Scientist: The surface this nanobody covers on a Myxococcota dihydroneopterin aldolase takes in two helical stretches, the loop and strand residues beside them, and the charged C-terminal tail.

The target sequence is: MVTEYTIRLHSIRFRTNMGASRSERSIPQEILVDVELTLPVAALPRRDLRRDAVDYGVIADLVVKEGLAEPYHLLETYAQRLVDRLLETTPALRVRVGATKLRVPTSHSVDRAVVELVASRD

The starting nanobody, numbered sequentially rather than by an antibody scheme, is: QVQLVESGGGLVQAGGSLRLSCAASGSVSRILDMGWYRQAPGKERELVAAIIIRFGIGYYADSVKGRFTISRDNAKNTVYLQMNSLKPEDTAVYYCAAKVLSRPEKYWGQGTQVTVSS

The two are predicted to dock like this:
């Protein structure tokens, strides 16, 4: 018996002015976002129709739109806002968001930084 | 601001049923989720069941799945909790709660006592 299902969108890619310092925010940064939604079986489409399903394109658009809406200083702040928006606009019981910054401004060799948040309804 | 009024609590024998009601008033269009939490003496308040208003989809604590059903009547801005196969462990004060758009805090009702005797 199916009790839950999962939607995963991997590596939603966009560029935005994000960073802790003003100089970081003056240069667009490439951001990758992974989203995982855990959904109740009641949200599965009853018919084979796109409008009956959680729309992957709408989710990807939301991720990008939220990232462009303001010049976030921190990945954590963006990820928190995105989690709230996903819980507000989908029937997901649990949301996992991974936001990746491909350029890490440090004197050390760091390939990327990832912030991952998990939130549940409740 | 949202106001929540609970009703339907009481005393029932184990194996029996009760139906709780929670009527919402005020800024009801801003409500995302409505549901029920319960608190037994000496324990923390815990989720029992909630409904995602926009989607009409209920979600439940494991301890009540299959026994409790949450539903809504949008015309009355009211949420119902049908509690079947009640156990003494279900004895608690049941609080209606509403989560509203862009607020971290929930609105709470006054609470209604449910007592299940063996």
């Amino acid at each position: 018996m199916v009790t839950e299902y999962t939607i995963r969108l991997h590596s939603i890619r966009f560029r935005t002015n994000m960073g802790a310092s003003r100089s970081e925010r003056s240069i667009p940064q490439e951001i990758l976002v992974d989203v995982e939604l855990t959904l109740p079986v009641a949200a599965l489409p009853r018919r084979d129709l796109r409008r009956d399903a959680v729309d992957y394109g709408v989710i990807a658009d939301l991720v990008v739109k939220e990232g462009l809406a303001e010049p976030y200083h921190l990945l954590e702040t963006y990820a928190q806002r995105l989690v709230d928006r996903l819980l507000e606009t989908t029937p997901a019981l649990r949301v996992r968001v991974g936001a990746t910054k491909l350029r890490v401004p440090t004197s050390h060799s760091v390939d990327r930084a990832v912030v991952e948040l998990v939130a549940s309804r409740d | 601001q949202v106001q929540l009024v609970e009703s339907g609590g009481g005393l029932v024998q184990a194996g029996g049923s009760l139906r709780l009601s929670c009527a919402a008033s005020g800024s009801v269009s801003r409500i995302l989720d409505m549901g029920w939490y319960r608190q037994a003496p000496g324990k923390e308040r815990e989720l029992v069941a909630a409904i995602i208003i926009r989607f009409g989809i209920g979600y439940y604590a494991d301890s009540v799945k299959g026994r409790f059903t949450i539903s809504r009547d949008n015309a009355k801005n009211t949420v119902y909790l049908q509690m079947n196969s009640l156990k003494p462990e279900d004895t608690a004060v049941y609080y209606c709660a509403a989560k509203v758009l862009s607020r971290p805090e929930k609105y709470w009702g006054q609470g209604t006592q449910v007592t299940v005797s063996s």

What holds them together?

Colleague: The structures and binding outcomes here are all predicted, and none is measured. The binder's D33 forms a salt bridge with target R121, which binder I52 and Y59 also contact. Binder F55 and I57 cover a largely nonpolar patch, L101 meets target E88, and framework L47 meets target D122.

Scientist: Take the binder swap R54L, in CDR2. The arginine only grazes target E88 and T89.

Colleague: The calculation strongly disfavors it, and the mutant has no reliable docked position. Such light contacts hardly explain that, though a positive charge near E88 may help.

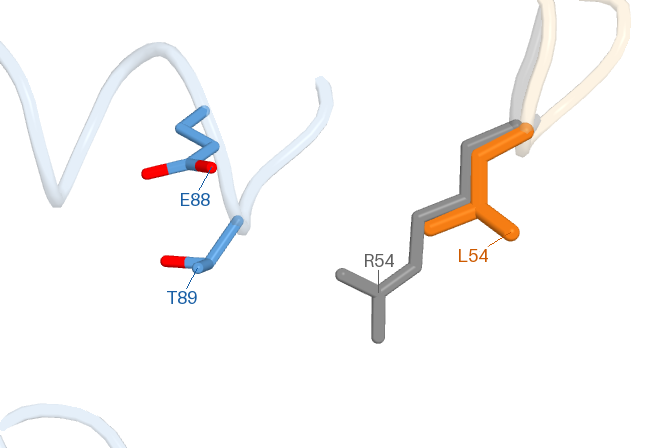
R54L laid onto the earlier pose near target E88 and T89, with the old side chain gray, the new one orange and target residues blue. Here and below, any dashes link polar atoms that lie close in one sampled model; a bond that most other predictions lack is treated as absent in the text.

Scientist: What about L32Y in CDR1, where the leucine just brushes target E88?

Colleague: It ranks better and becomes the running best. The tyrosine rests against E88, and two hydrogen bonds appear: binder K99 to the target's R121 backbone, and the binder's S102 backbone to E88. The broad ring probably fills space and steadies its neighbors.

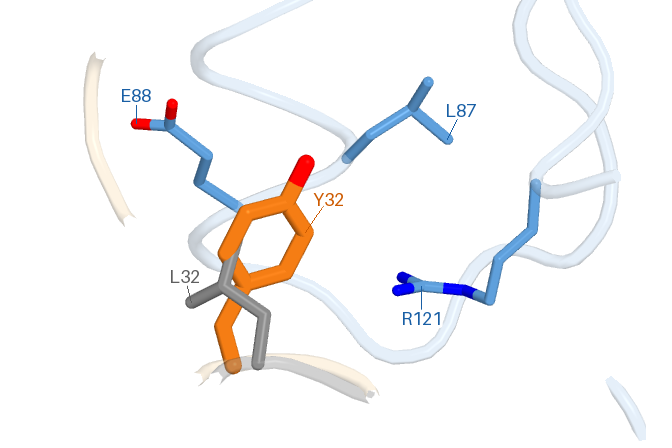
L32Y with target L87, E88 and R121.

Scientist: Keeping Y32, what does D33T do? The aspartate lies against target R121 and pairs with its charge.

Colleague: Predicted affinity is lower. Threonine scarcely reaches R121, and binder K99 loses its hydrogen bond. Binder Y59 gains contact and a hydrogen bond with target D122, apparently too little to replace the salt bridge.

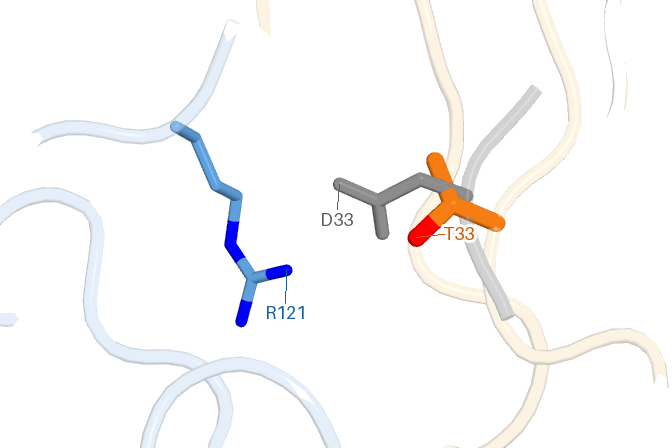
D33T with target R121.

Scientist: And I57G in CDR2? The isoleucine covers target P40, A42 and A43.

Colleague: That mutant ranks far worse, with no dependable model of the complex. Proline and alanines offer a hydrophobic surface, and glycine has no side chain to cover it, which likely explains the drop.

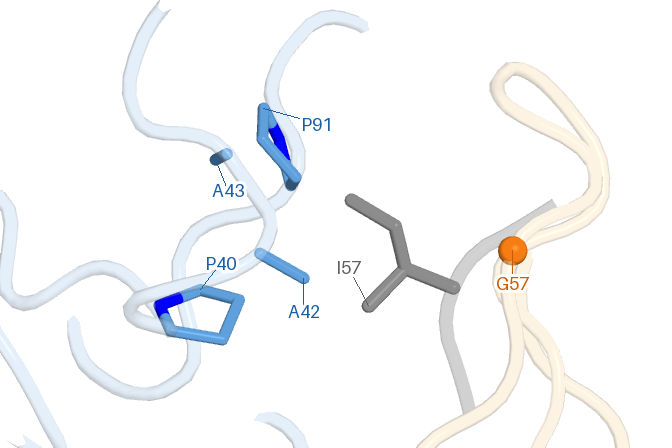
I57G with target P40, A42, A43 and P91.

Scientist: Nearby, F55 lies across target T89, T90 and P91. How does F55L fare?

Colleague: Predicted affinity is much lower, and the binder cannot be placed with confidence. Leucine is still hydrophobic, so the patch may need the ring's size and flat face, which suit stacking on proline.

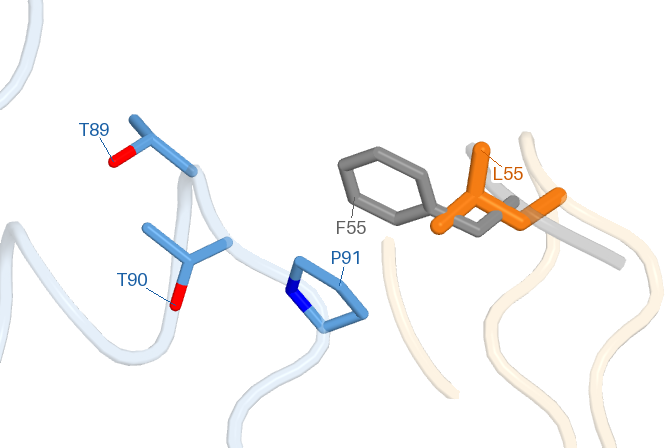
F55L laid onto the earlier pose near target T89, T90 and P91.

Scientist: In CDR3, K99 hydrogen-bonds to the backbone of target R121. What happens with K99E?

Colleague: It is heavily disfavored by the calculation, and no convincing arrangement emerges. Glutamate cannot donate that hydrogen bond, and its charge may repel the target's acidic D122.

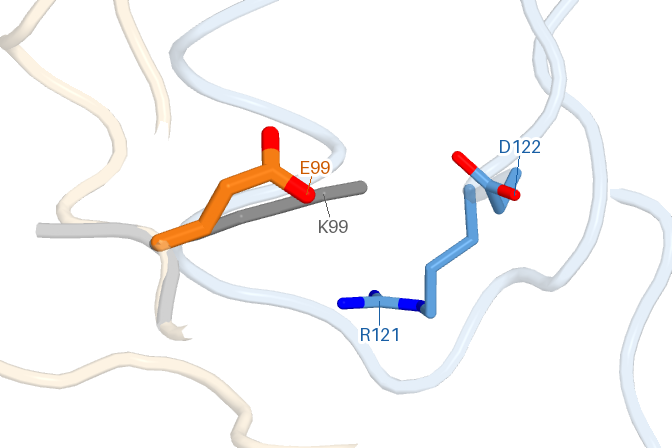
K99E laid onto the earlier pose near target R121 and D122.

Scientist: How about Y32F, given that the tyrosine rests against target E88?

Colleague: It ranks about the same, so the running best keeps tyrosine. Phenylalanine makes the same contact, suggesting that the ring matters and the hydroxyl adds little.

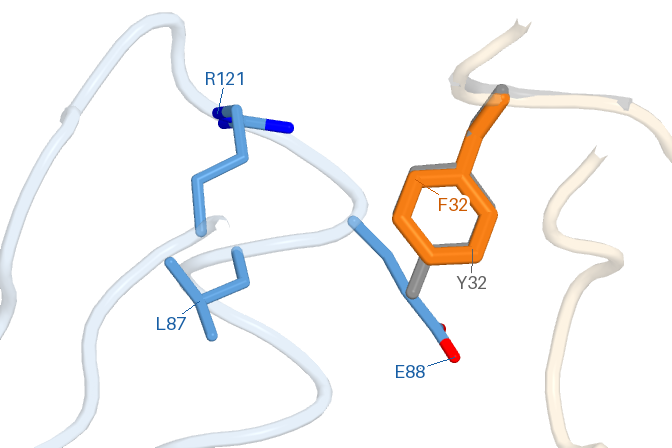
Y32F with target L87, E88 and R121.

Scientist: D33E lengthens the side chain that touches and pairs with target R121. What follows?

Colleague: Predicted affinity is essentially unchanged, and D33 stays. Glutamate keeps the salt bridge, while binder K99 trades its backbone hydrogen bond for a salt bridge with target D122. Either acid seems to serve.

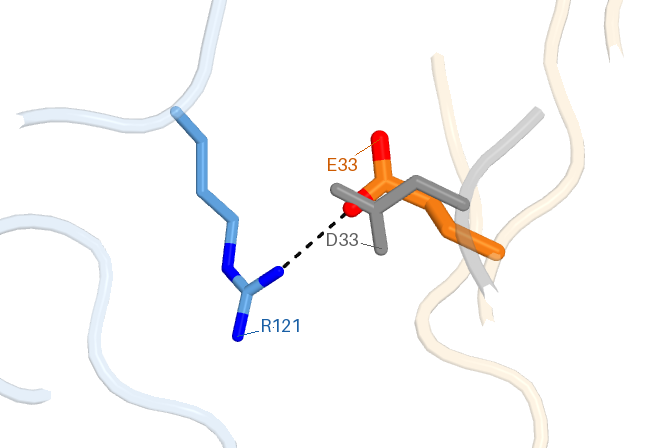
D33E with target R121.

Scientist: And D33G, at that same partner of target R121?

Colleague: It ranks much worse, and the model settles on no trustworthy complex. Glycine offers the arginine neither charge nor side-chain contact, a plausible cause.

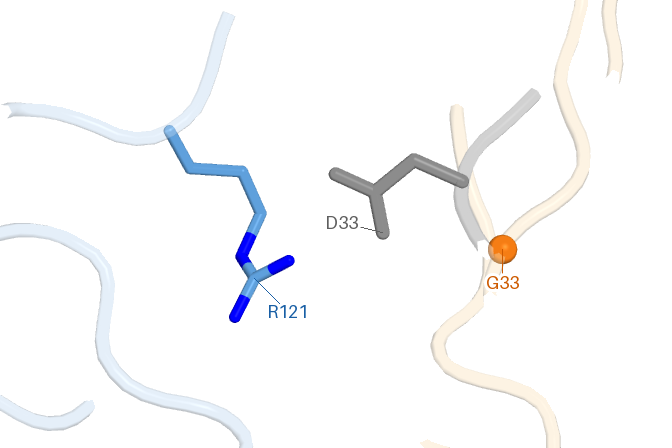
D33G with target R121.

Scientist: S102 in CDR3 hydrogen-bonds through its backbone to target E88. What of S102G?

Colleague: The calculation favors neither over the other, so serine remains. Glycine makes the same bond, which presumably needs no side chain.

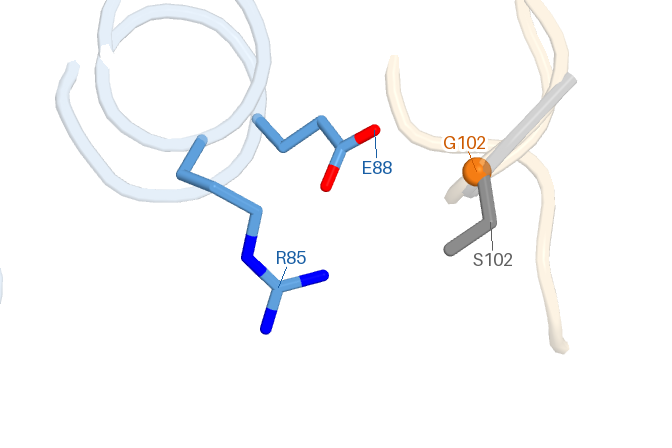
S102G with target R85 and E88.

Scientist: What does K99T do, replacing the lysine that reaches the target's R121 backbone?

Colleague: Predicted affinity is far lower, with the binder's placement left uncertain. Since neutral threonine fares poorly too, repulsion alone is unlikely to explain K99E. Lysine's reach and positive charge probably both count.

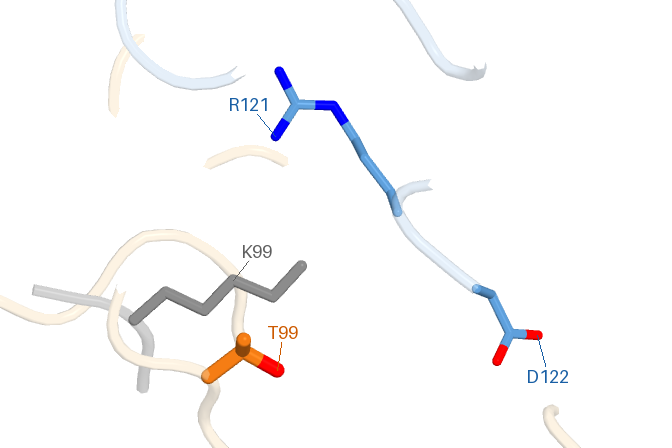
K99T with target R121 and D122.

Scientist: Consider D33S, again at the aspartate paired with target R121.

Colleague: The calculation disfavors it by a wide margin. Serine keeps no consistent contact with the target. Threonine, glycine and serine all lose ground while glutamate holds level, which points to the negative charge.

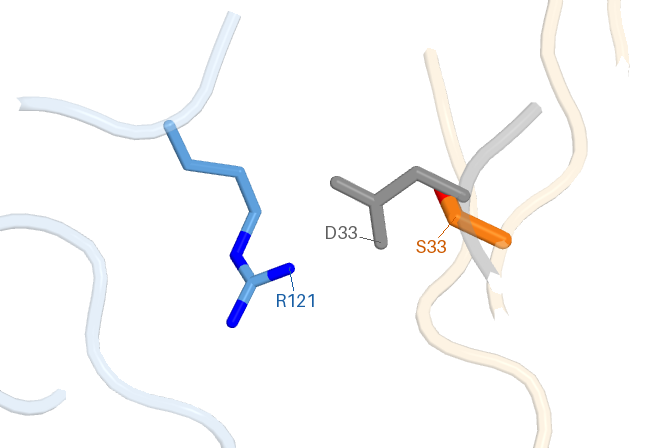
D33S with target R121.

Scientist: How does Y32I compare, changing the side chain that leans on target E88?

Colleague: It ranks far worse. Isoleucine makes no lasting target contact, and binder K99 loses its hydrogen bond. Hydrophobicity alone seems insufficient; a short, branched side chain may not span the gap as a ring does.

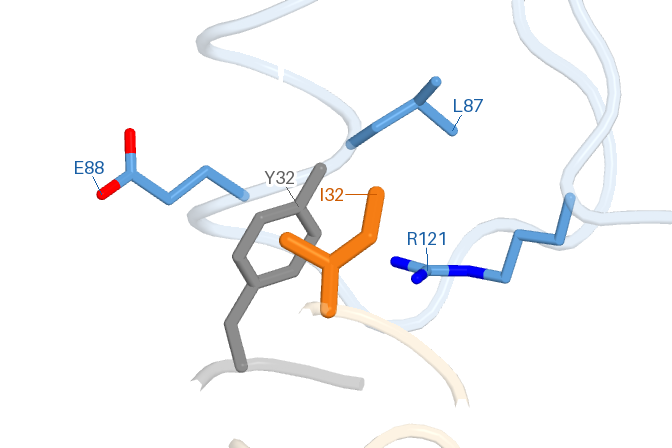
Y32I with target L87, E88 and R121.

Scientist: In CDR3, L101 also sits against target E88. What about L101V?

Colleague: It is favored by the calculation, so the running best now carries L32Y+L101V. Valine keeps the E88 contact, and binder Y32 now reaches target L87 as well. The smaller side chain may leave the ring room to settle closer.

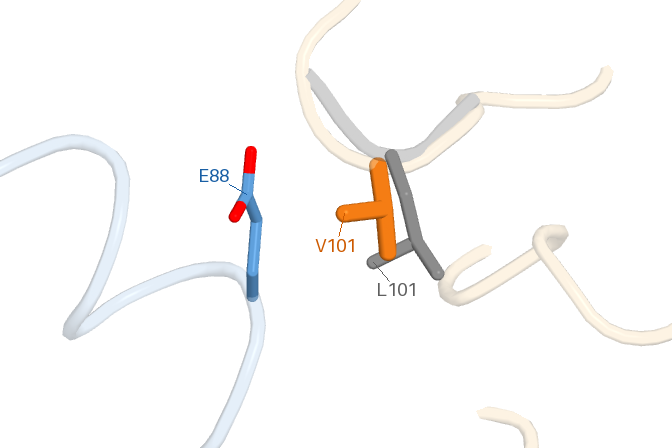
L101V with target E88.

Scientist: On that background, with the tyrosine against target L87 and E88, what does Y32N do?

Colleague: Predicted affinity is much lower. Asparagine only skims target L87, E88 and R121. Binder D33 loses its close packing with R121, and K99 its hydrogen bond. Again, the ring appears to support the contacts around it.

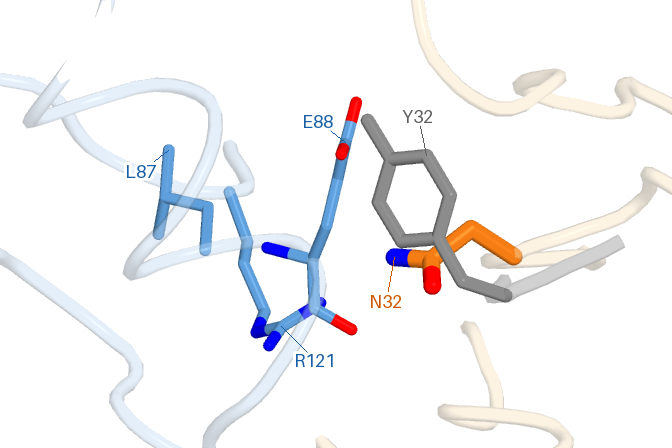
Y32N with target L87, E88 and R121.

Scientist: And I57R, where the isoleucine covers target P40, A42 and A43?

Colleague: That is sharply disfavored by the calculation, with no credible docking. A long, charged side chain probably suits this nonpolar patch poorly. Taken with glycine, it suggests the site needs compact hydrophobic bulk.

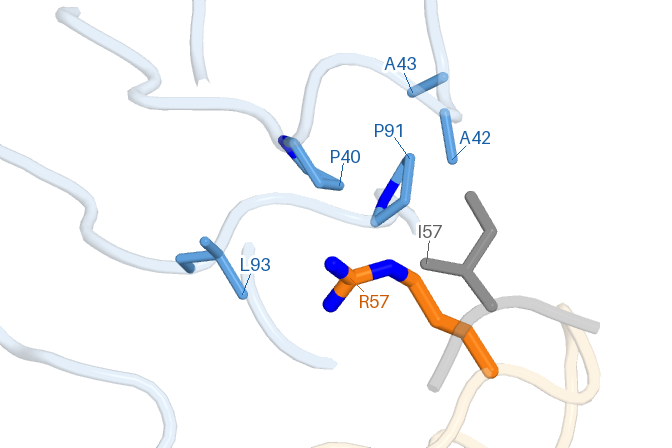
I57R with target P40, A42, A43, P91 and L93.

Scientist: Which design comes out best overall?

Colleague: L32Y+L101V, which ranks far better than the start, though its predicted interface is only moderately confident.

Its sequence is: QVQLVESGGGLVQAGGSLRLSCAASGSVSRIYDMGWYRQAPGKERELVAAIIIRFGIGYYADSVKGRFTISRDNAKNTVYLQMNSLKPEDTAVYYCAAKVVSRPEKYWGQGTQVTVSS

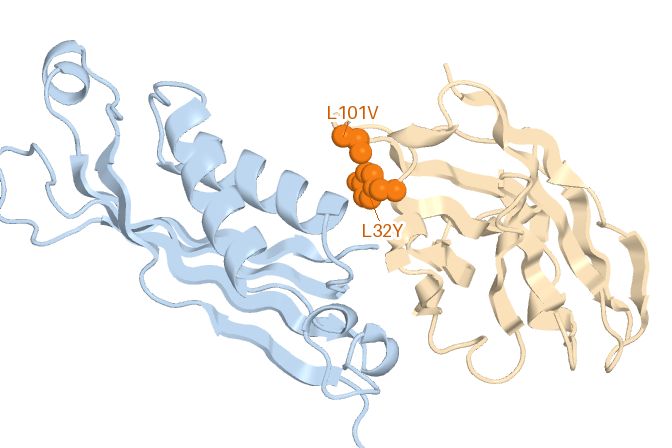
The whole final complex, with the target pale blue, the binder pale orange and the side chains that differ from the start as orange spheres.

Scientist: So what does this target want from a binder?

Colleague: At the target's tail, the predictions favor an acid at binder position 33 to pair with R121, and lysine at 99 to reach the backbone or D122. Against target L87 and E88, they favor an aromatic ring at 32, with valine preferred to leucine at 101. Position 102 contributes through its backbone and accepts glycine.

In CDR2, they favor phenylalanine at 55 over target T89 to P91, isoleucine at 57 over target P40, A42 and A43, and keeping R54 despite its faint contacts. Binder L47, I52 and Y59 also line the interface, but no swap tests them.

The predictions argue against small neutral residues at 33, nonaromatic ones at 32, glutamate or threonine at 99, leucine at 54 or 55, and glycine or arginine at 57.